The target is 5-carboxymethyl-2-hydroxymuconate Delta-isomerase from Pseudomonadota.

Target sequence: MPHLTLEFSDNILEKENLSVLFQQCHELLAQTLPTQISGCKSRALEYKNFYIGDGGTMNAFVHADLKVLPGRPEDLLINAGENIMEILKSHFTESRSKLQLQITLEISALEKTYFKFAG

Starting minibinder: SSLSPGEQAELAALLKELAPLMREAFQLLEQNYAAAESEEEKRRVKRNSRALHKLSKRMLKVVLNPGDPGAIAEAREIIREIRALIAEMKQ

All structures and outcomes below are computed predictions, and none was measured in an experiment.

## Step 1: F26L

Consequence of F26L: greatly weakened binding in the prediction. F26, on the binder's first helix, had rested against target T32, L76 and N79. With leucine, the binder settled in another orientation, and the residue only grazed target S19 and Q23. Leucine is also hydrophobic, so the size and flat face of the ring probably mattered. The starting design remained the template, meaning the best design so far.

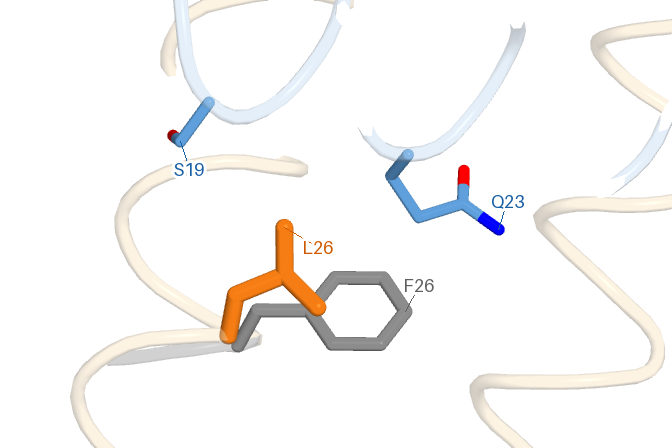
F26L near target S19 and Q23 with the two binders overlaid, the old side chain in gray, the new one in orange and target residues in blue. These views use one predicted model apiece and draw its polar contacts as dashes; the description keeps to bonds found in a majority of the models.

## Step 2: H53M+L60R

With H53M+L60R, the binder was predicted to grip the target far worse. On the second helix, H53 had lain against target D75 and N79 and hydrogen-bonded to the D75 backbone, while L60 touched target N83 and I87. The variant could not be placed reliably. Methionine cannot donate that hydrogen bond, and arginine brings a charge beside an isoleucine, so either change could have been responsible.

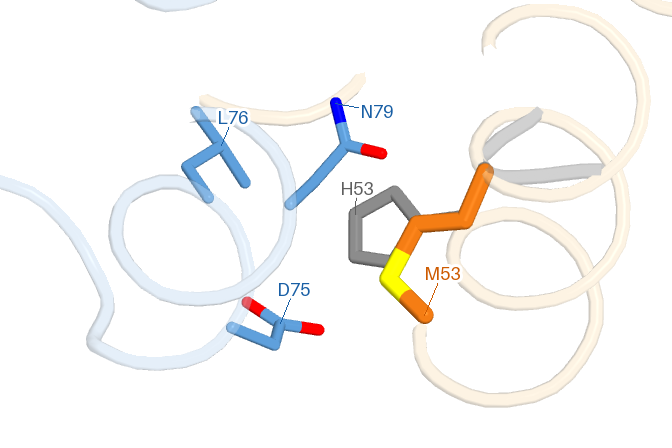
H53M placed on the template's pose, with target D75, L76 and N79.

## Step 3: Y33H

For Y33H, modelled binding worsened sharply. Binder Y33 had done two jobs, covering target P73, D75 and L76 and hydrogen-bonding to D75. The binder moved, and histidine found no lasting partner. Its smaller, more polar ring probably could not supply both the nonpolar surface and the reach of tyrosine.

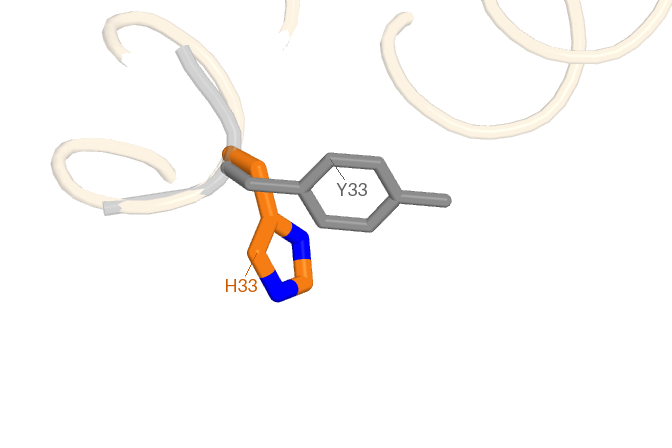
Y33H with the two binders overlaid and no target residue near enough to draw.

## Step 4: R23L

With R23L, the binder's predicted hold on the target loosened drastically. R23, on the first helix, had hydrogen-bonded to the backbone of target A30 and T35. Arginine is long and rich in donors, which suits exposed backbone carbonyls. A leucine side chain has no donors, which may explain why no dependable complex emerged.

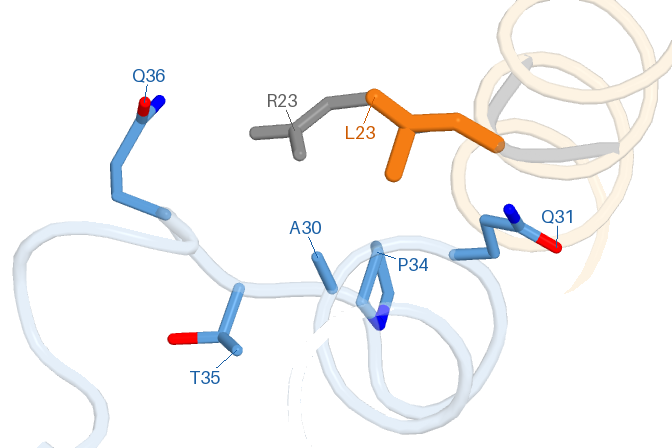
R23L placed on the template's pose, with target A30, Q31, P34, T35 and Q36.

## Step 5: S49K

Consequence of S49K: much weaker computed binding. S49, on the binder's second helix, had hydrogen-bonded to target D75. Lysine might seem a natural partner for aspartate, but it made no persistent contact and the binder docked differently. It was probably too long for a gap that a serine hydroxyl already spanned.

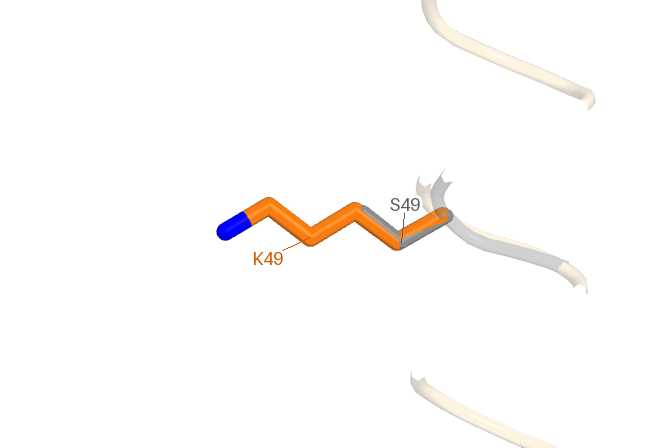
S49K with the two binders overlaid and no target residue near enough to draw.

## Step 6: E30A+K57E

With E30A+K57E, the modelled grip was far worse. Binder E30 had only skimmed target L33, P34, R72, P73 and L76, whereas binder K57 had leaned on target E82 and formed a salt bridge with it. The variant's position was uncertain. Setting glutamate opposite glutamate is a plausible cause, although the cost of trimming E30 was not separated out.

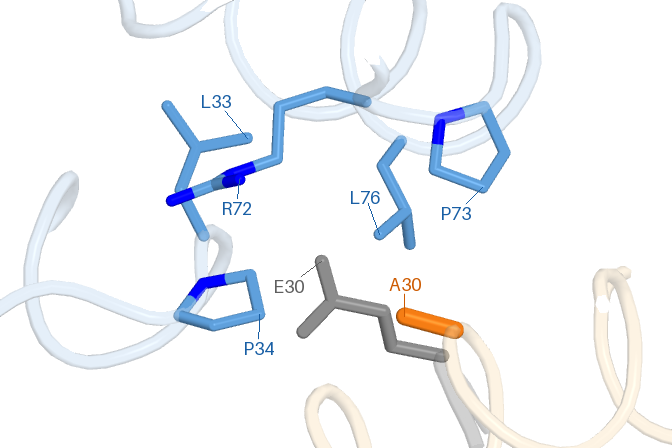
Close-up of E30A with target L33, P34, R72, P73 and L76.

## Step 7: H53R

For H53R, predicted binding worsened greatly. The histidine's contacts with target D75 and N79 gave way to a salt bridge with target E27, in a different binding arrangement. A long, charged side chain apparently did not fit the original site, and the new ion pair did not make up for leaving it.

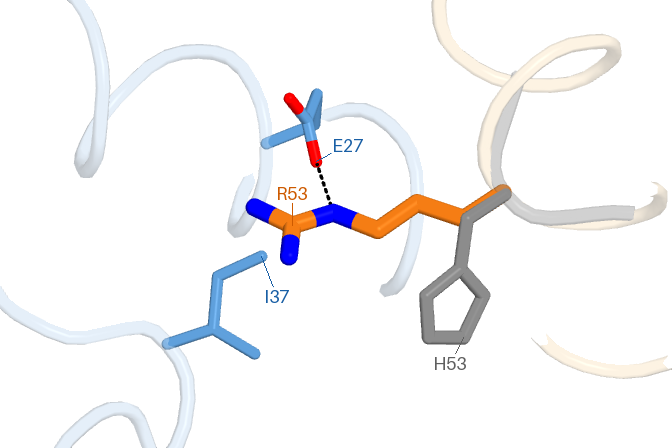
H53R near target E27 and I37, with the two binders overlaid.

## Step 8: Q27R+L60K

With Q27R+L60K, the computed hold loosened severely. Q27, on the binder's first helix, had touched target P34, and binder L60 had met target N83 and I87. No trustworthy placement was found for the variant. Both changes put positive charge beside nonpolar target side chains, a likely mismatch, but their shares of the loss are unknown.

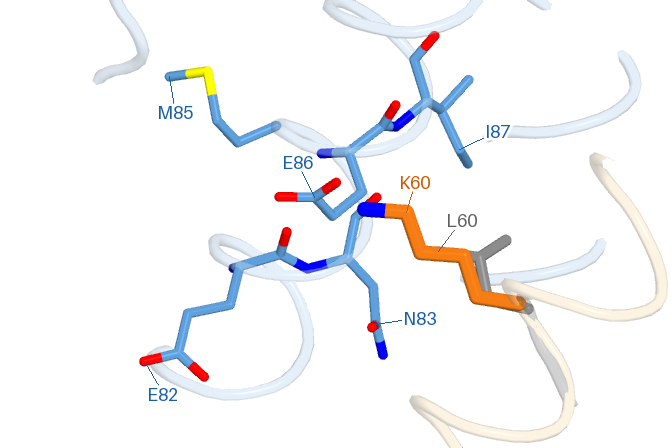
L60K placed on the template's pose, with target E82, N83, M85, E86 and I87.

## Step 9: H53G

Consequence of H53G: a steep fall in predicted binding. Glycine removed the side chain that had met target D75 and N79, and the binder no longer had a well-defined position. It leaves no polar group to offer those residues and also tends to destabilize helices, so both effects may have contributed.

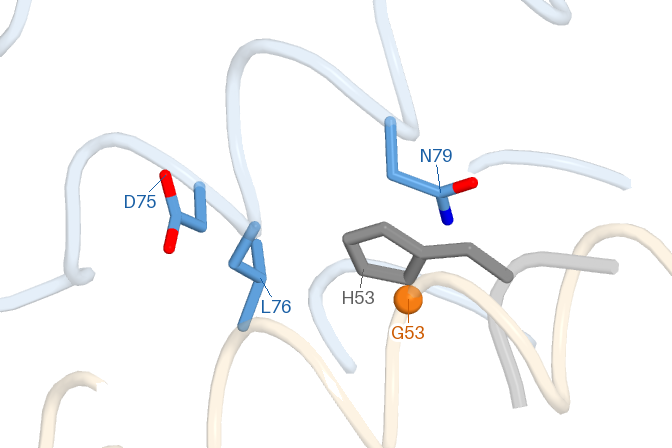
Close-up of H53G with target D75, L76 and N79.

## Step 10: S49E+L64K

With S49E+L64K, the binder was expected to grip far worse. Binder S49 had bonded to target D75, and L64, farther along the second helix, had rested on target I87 and S90. The modelled complex was unreliable. Glutamate could repel D75, and lysine could spoil the hydrophobic contact with I87, but neither was tried alone.

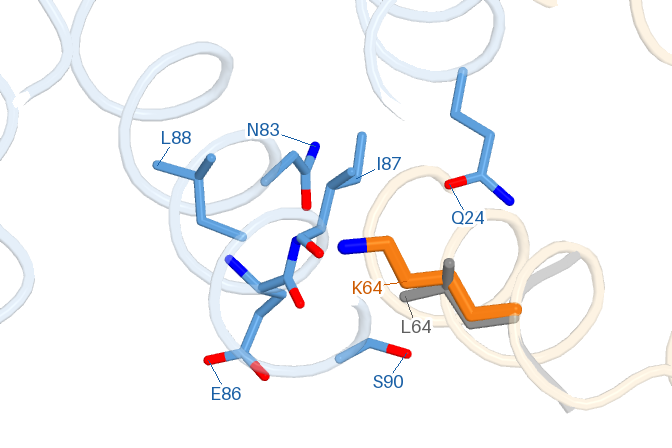
L64K placed on the template's pose, with target N83, E86, I87 and S90 among its neighbors.

## Step 11: K46R+H53S

For K46R+H53S, predicted binding improved. K46, on the binder's second helix, had only brushed target D75, and arginine kept no regular contact. At binder position 53, serine gave up the histidine's hydrogen bond to the target D75 backbone and made one to target N79.

A small hydroxyl may fit this polar spot more comfortably than a ring while still offering the bonding group that glycine lacked. That makes H53S the likelier contributor, though the changes were not separated. Both were carried forward in the new template.

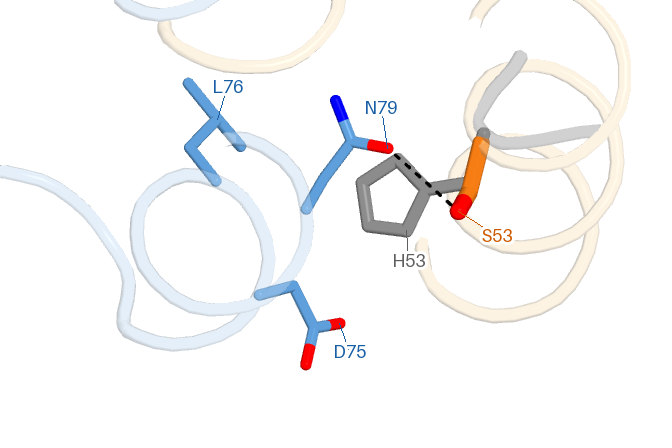
Close-up of H53S with target D75, L76 and N79.

## Step 12: K57I

With K57I, the modelled hold loosened greatly. Isoleucine still touched target E82 and also reached N83, but the salt bridge was gone. Elsewhere, binder S53 and L60 gained contact with target N79 and E86, respectively. Binder M59 lost target Q31, and binder A19 traded its packing against Q31 for a backbone hydrogen bond. Together with step 6, this suggests that E82 is best met by a positive charge.

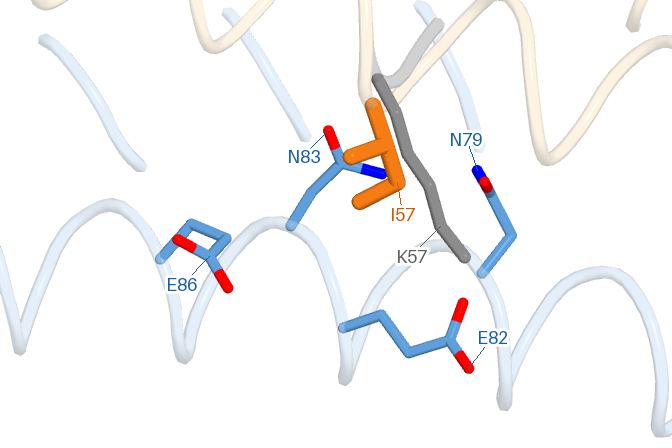
Close-up of K57I with target N79, E82, N83 and E86.

## Step 13: F26V+L60F

Consequence of F26V+L60F: far weaker binding in the model. The binder shifted, so that position 26 left target T32, L76 and N79 for P34, T35 and Q36, and position 60 left target N83 and I87 for Q31. Both new residues are hydrophobic, which points to shape as the problem. Valine may have been too small, phenylalanine too bulky, or both.

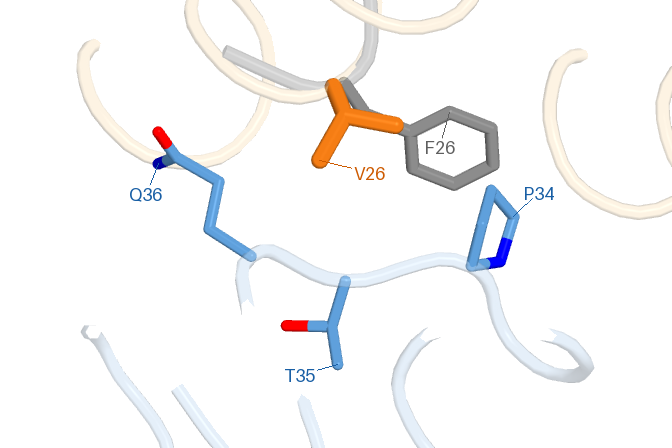
F26V near target P34, T35 and Q36, with the two binders overlaid.

## Step 14: S53E+S56A

With S53E+S56A, the predicted grip was much worse. These binder serines sat one helical turn apart, with S53 hydrogen-bonded to target N79 and S56 to both N79 and N83. The variant had no convincing placement. Alanine cannot make those bonds, and glutamate adds length and negative charge near target D75, so either could have disrupted this polar patch.

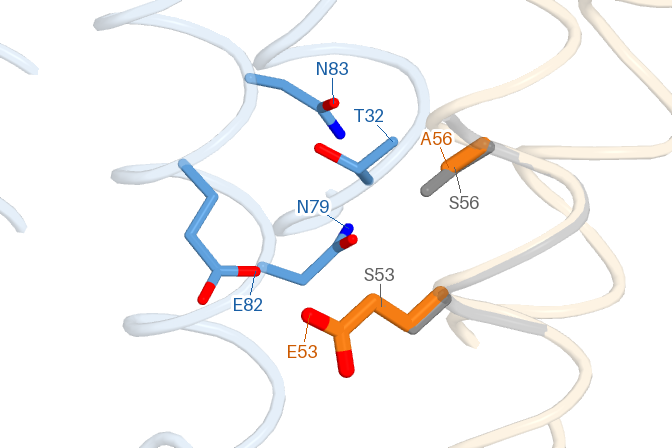
S53E and S56A placed on the template's pose, with target T32, N79, E82 and N83.

## Step 15: Y33N+L60R

For Y33N+L60R, computed binding worsened heavily, and the binder's location was unresolved. Asparagine removed the ring that had covered target P73, D75 and L76, while arginine replaced the leucine against target N83 and I87. Both substitutions plausibly cost nonpolar contact. Position 60 was never changed alone, so its own contribution remained uncertain.

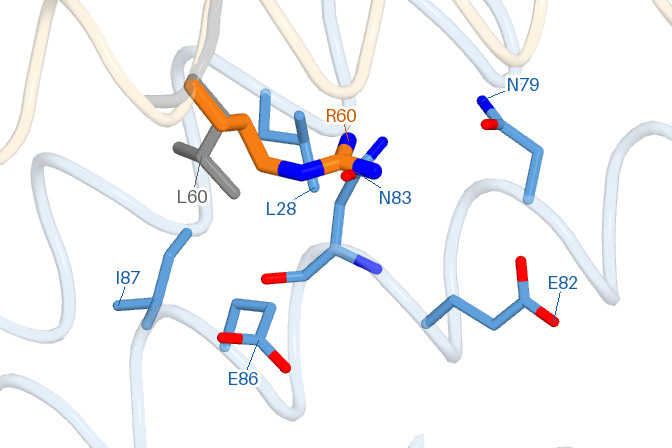
L60R placed on the template's pose, with target E82, N83, E86 and I87 among its neighbors.

## Step 16: Q27Y+Y33H

With Q27Y+Y33H, the expected hold loosened dramatically. The binder adopted another orientation, in which its residue 27 left target P34 and only glanced off target E16 and N17. Histidine again kept none of the contacts of Y33. Since Y33H had been very costly alone in the earlier template, this says little about tyrosine at position 27.

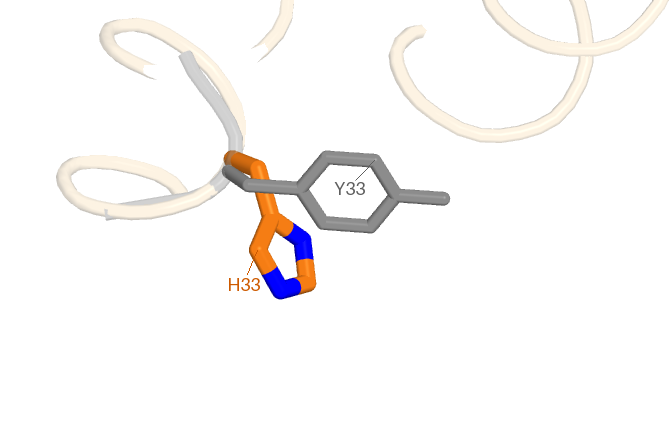
Y33H with the two binders overlaid and no target residue near enough to draw.

## Step 17: A13R+S53N

Consequence of A13R+S53N: roughly preserved binding in the prediction. Position 13, on the binder's first helix, stayed clear of the target before and after. Asparagine at 53 still touched target N79 but without the hydrogen bond. Meanwhile, binder E30 gained a salt bridge to target R72 and contacts with P73 and L76, which may have compensated. A compact, neutral polar residue seemed acceptable at 53, but the template was kept as it was.

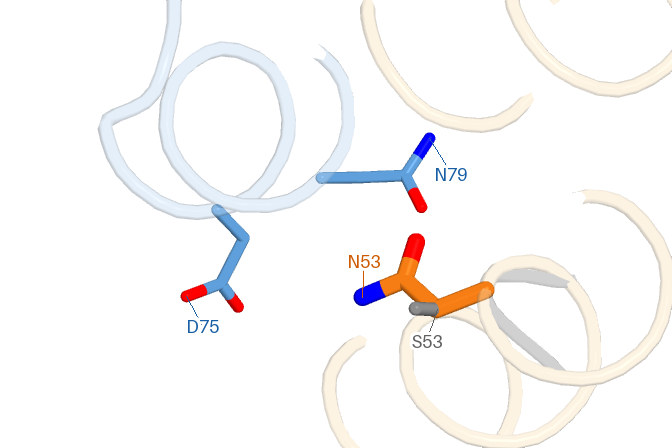
Close-up of S53N with target D75 and N79.

## Step 18: F26S+Y33L

With F26S+Y33L, the binder was predicted to grip far worse. Serine at 26 kept target T32, touched P34 and hydrogen-bonded to the Q31 backbone, but lost L76 and N79. Leucine at 33 retained only target P73, giving up L76 and the bond to D75. Both rings had covered target L76, and the smaller replacements probably left too much of that surface bare.

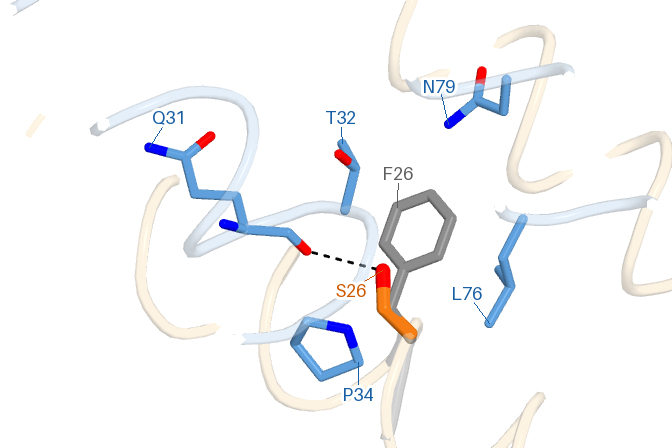
Close-up of F26S with target Q31, T32, P34, L76 and N79.

## Step 19: E30W

For E30W, modelled binding improved. E30 lay between F26 and Y33 on the binder's first helix and had made only faint contact with target P34, R72, P73 and L76. Tryptophan settled against all four and against target G71, also hydrogen-bonding to the G71 backbone. Its broad ring probably suited the prolines and leucine, while its NH offered a donor to the loop. This change was kept.

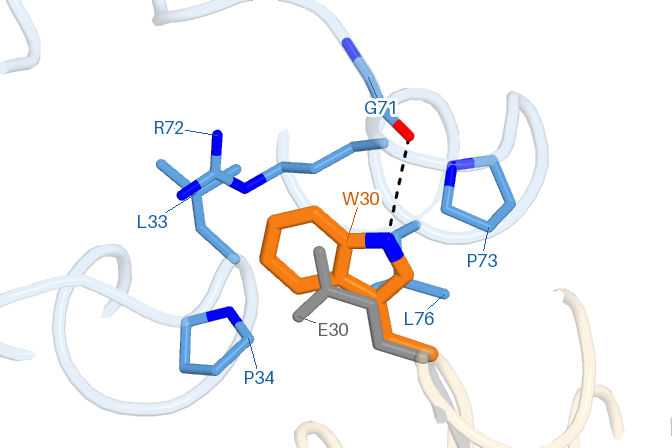
Close-up of E30W with target L33, P34, G71, R72, P73 and L76.

## The resulting design and what the predictions favor

The best design carried E30W+K46R+H53S. It was predicted to bind far better than the starting design, with a confidently modelled interface.

Final sequence: SSLSPGEQAELAALLKELAPLMREAFQLLWQNYAAAESEEEKRRVRRNSRALSKLSKRMLKVVLNPGDPGAIAEAREIIREIRALIAEMKQ

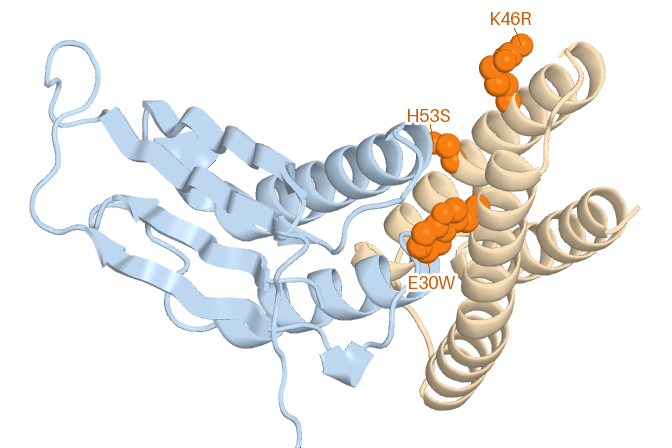
The whole final complex, with the target in pale blue, the binder in pale orange and the side chains that differ from the start as orange spheres.

On the binder's first helix, the predictions favor a row of large aromatics. These are phenylalanine at 26 against target T32 and N79, tryptophan at 30 among target P34, G71, R72, P73 and L76, and tyrosine at 33 covering target P73 and L76 while bonding to D75. They also favor arginine at 23, reaching the backbone of target A30 and T35.

On the second helix, they favor compact, neutral polar groups facing target D75, N79 and N83, with serines at 49, 53 and 56, and a lysine at 57 to pair with target E82. Leucines at 60 and 64, facing the target's N83 to S90 stretch, look worth keeping, although the evidence for them and for S56 came only from paired changes.

The predictions argue against shrinking the rings at 26 or 33, putting long charged side chains at 49 or 53, using glycine at 53, or removing the arginine at 23 or the positive charge at 57.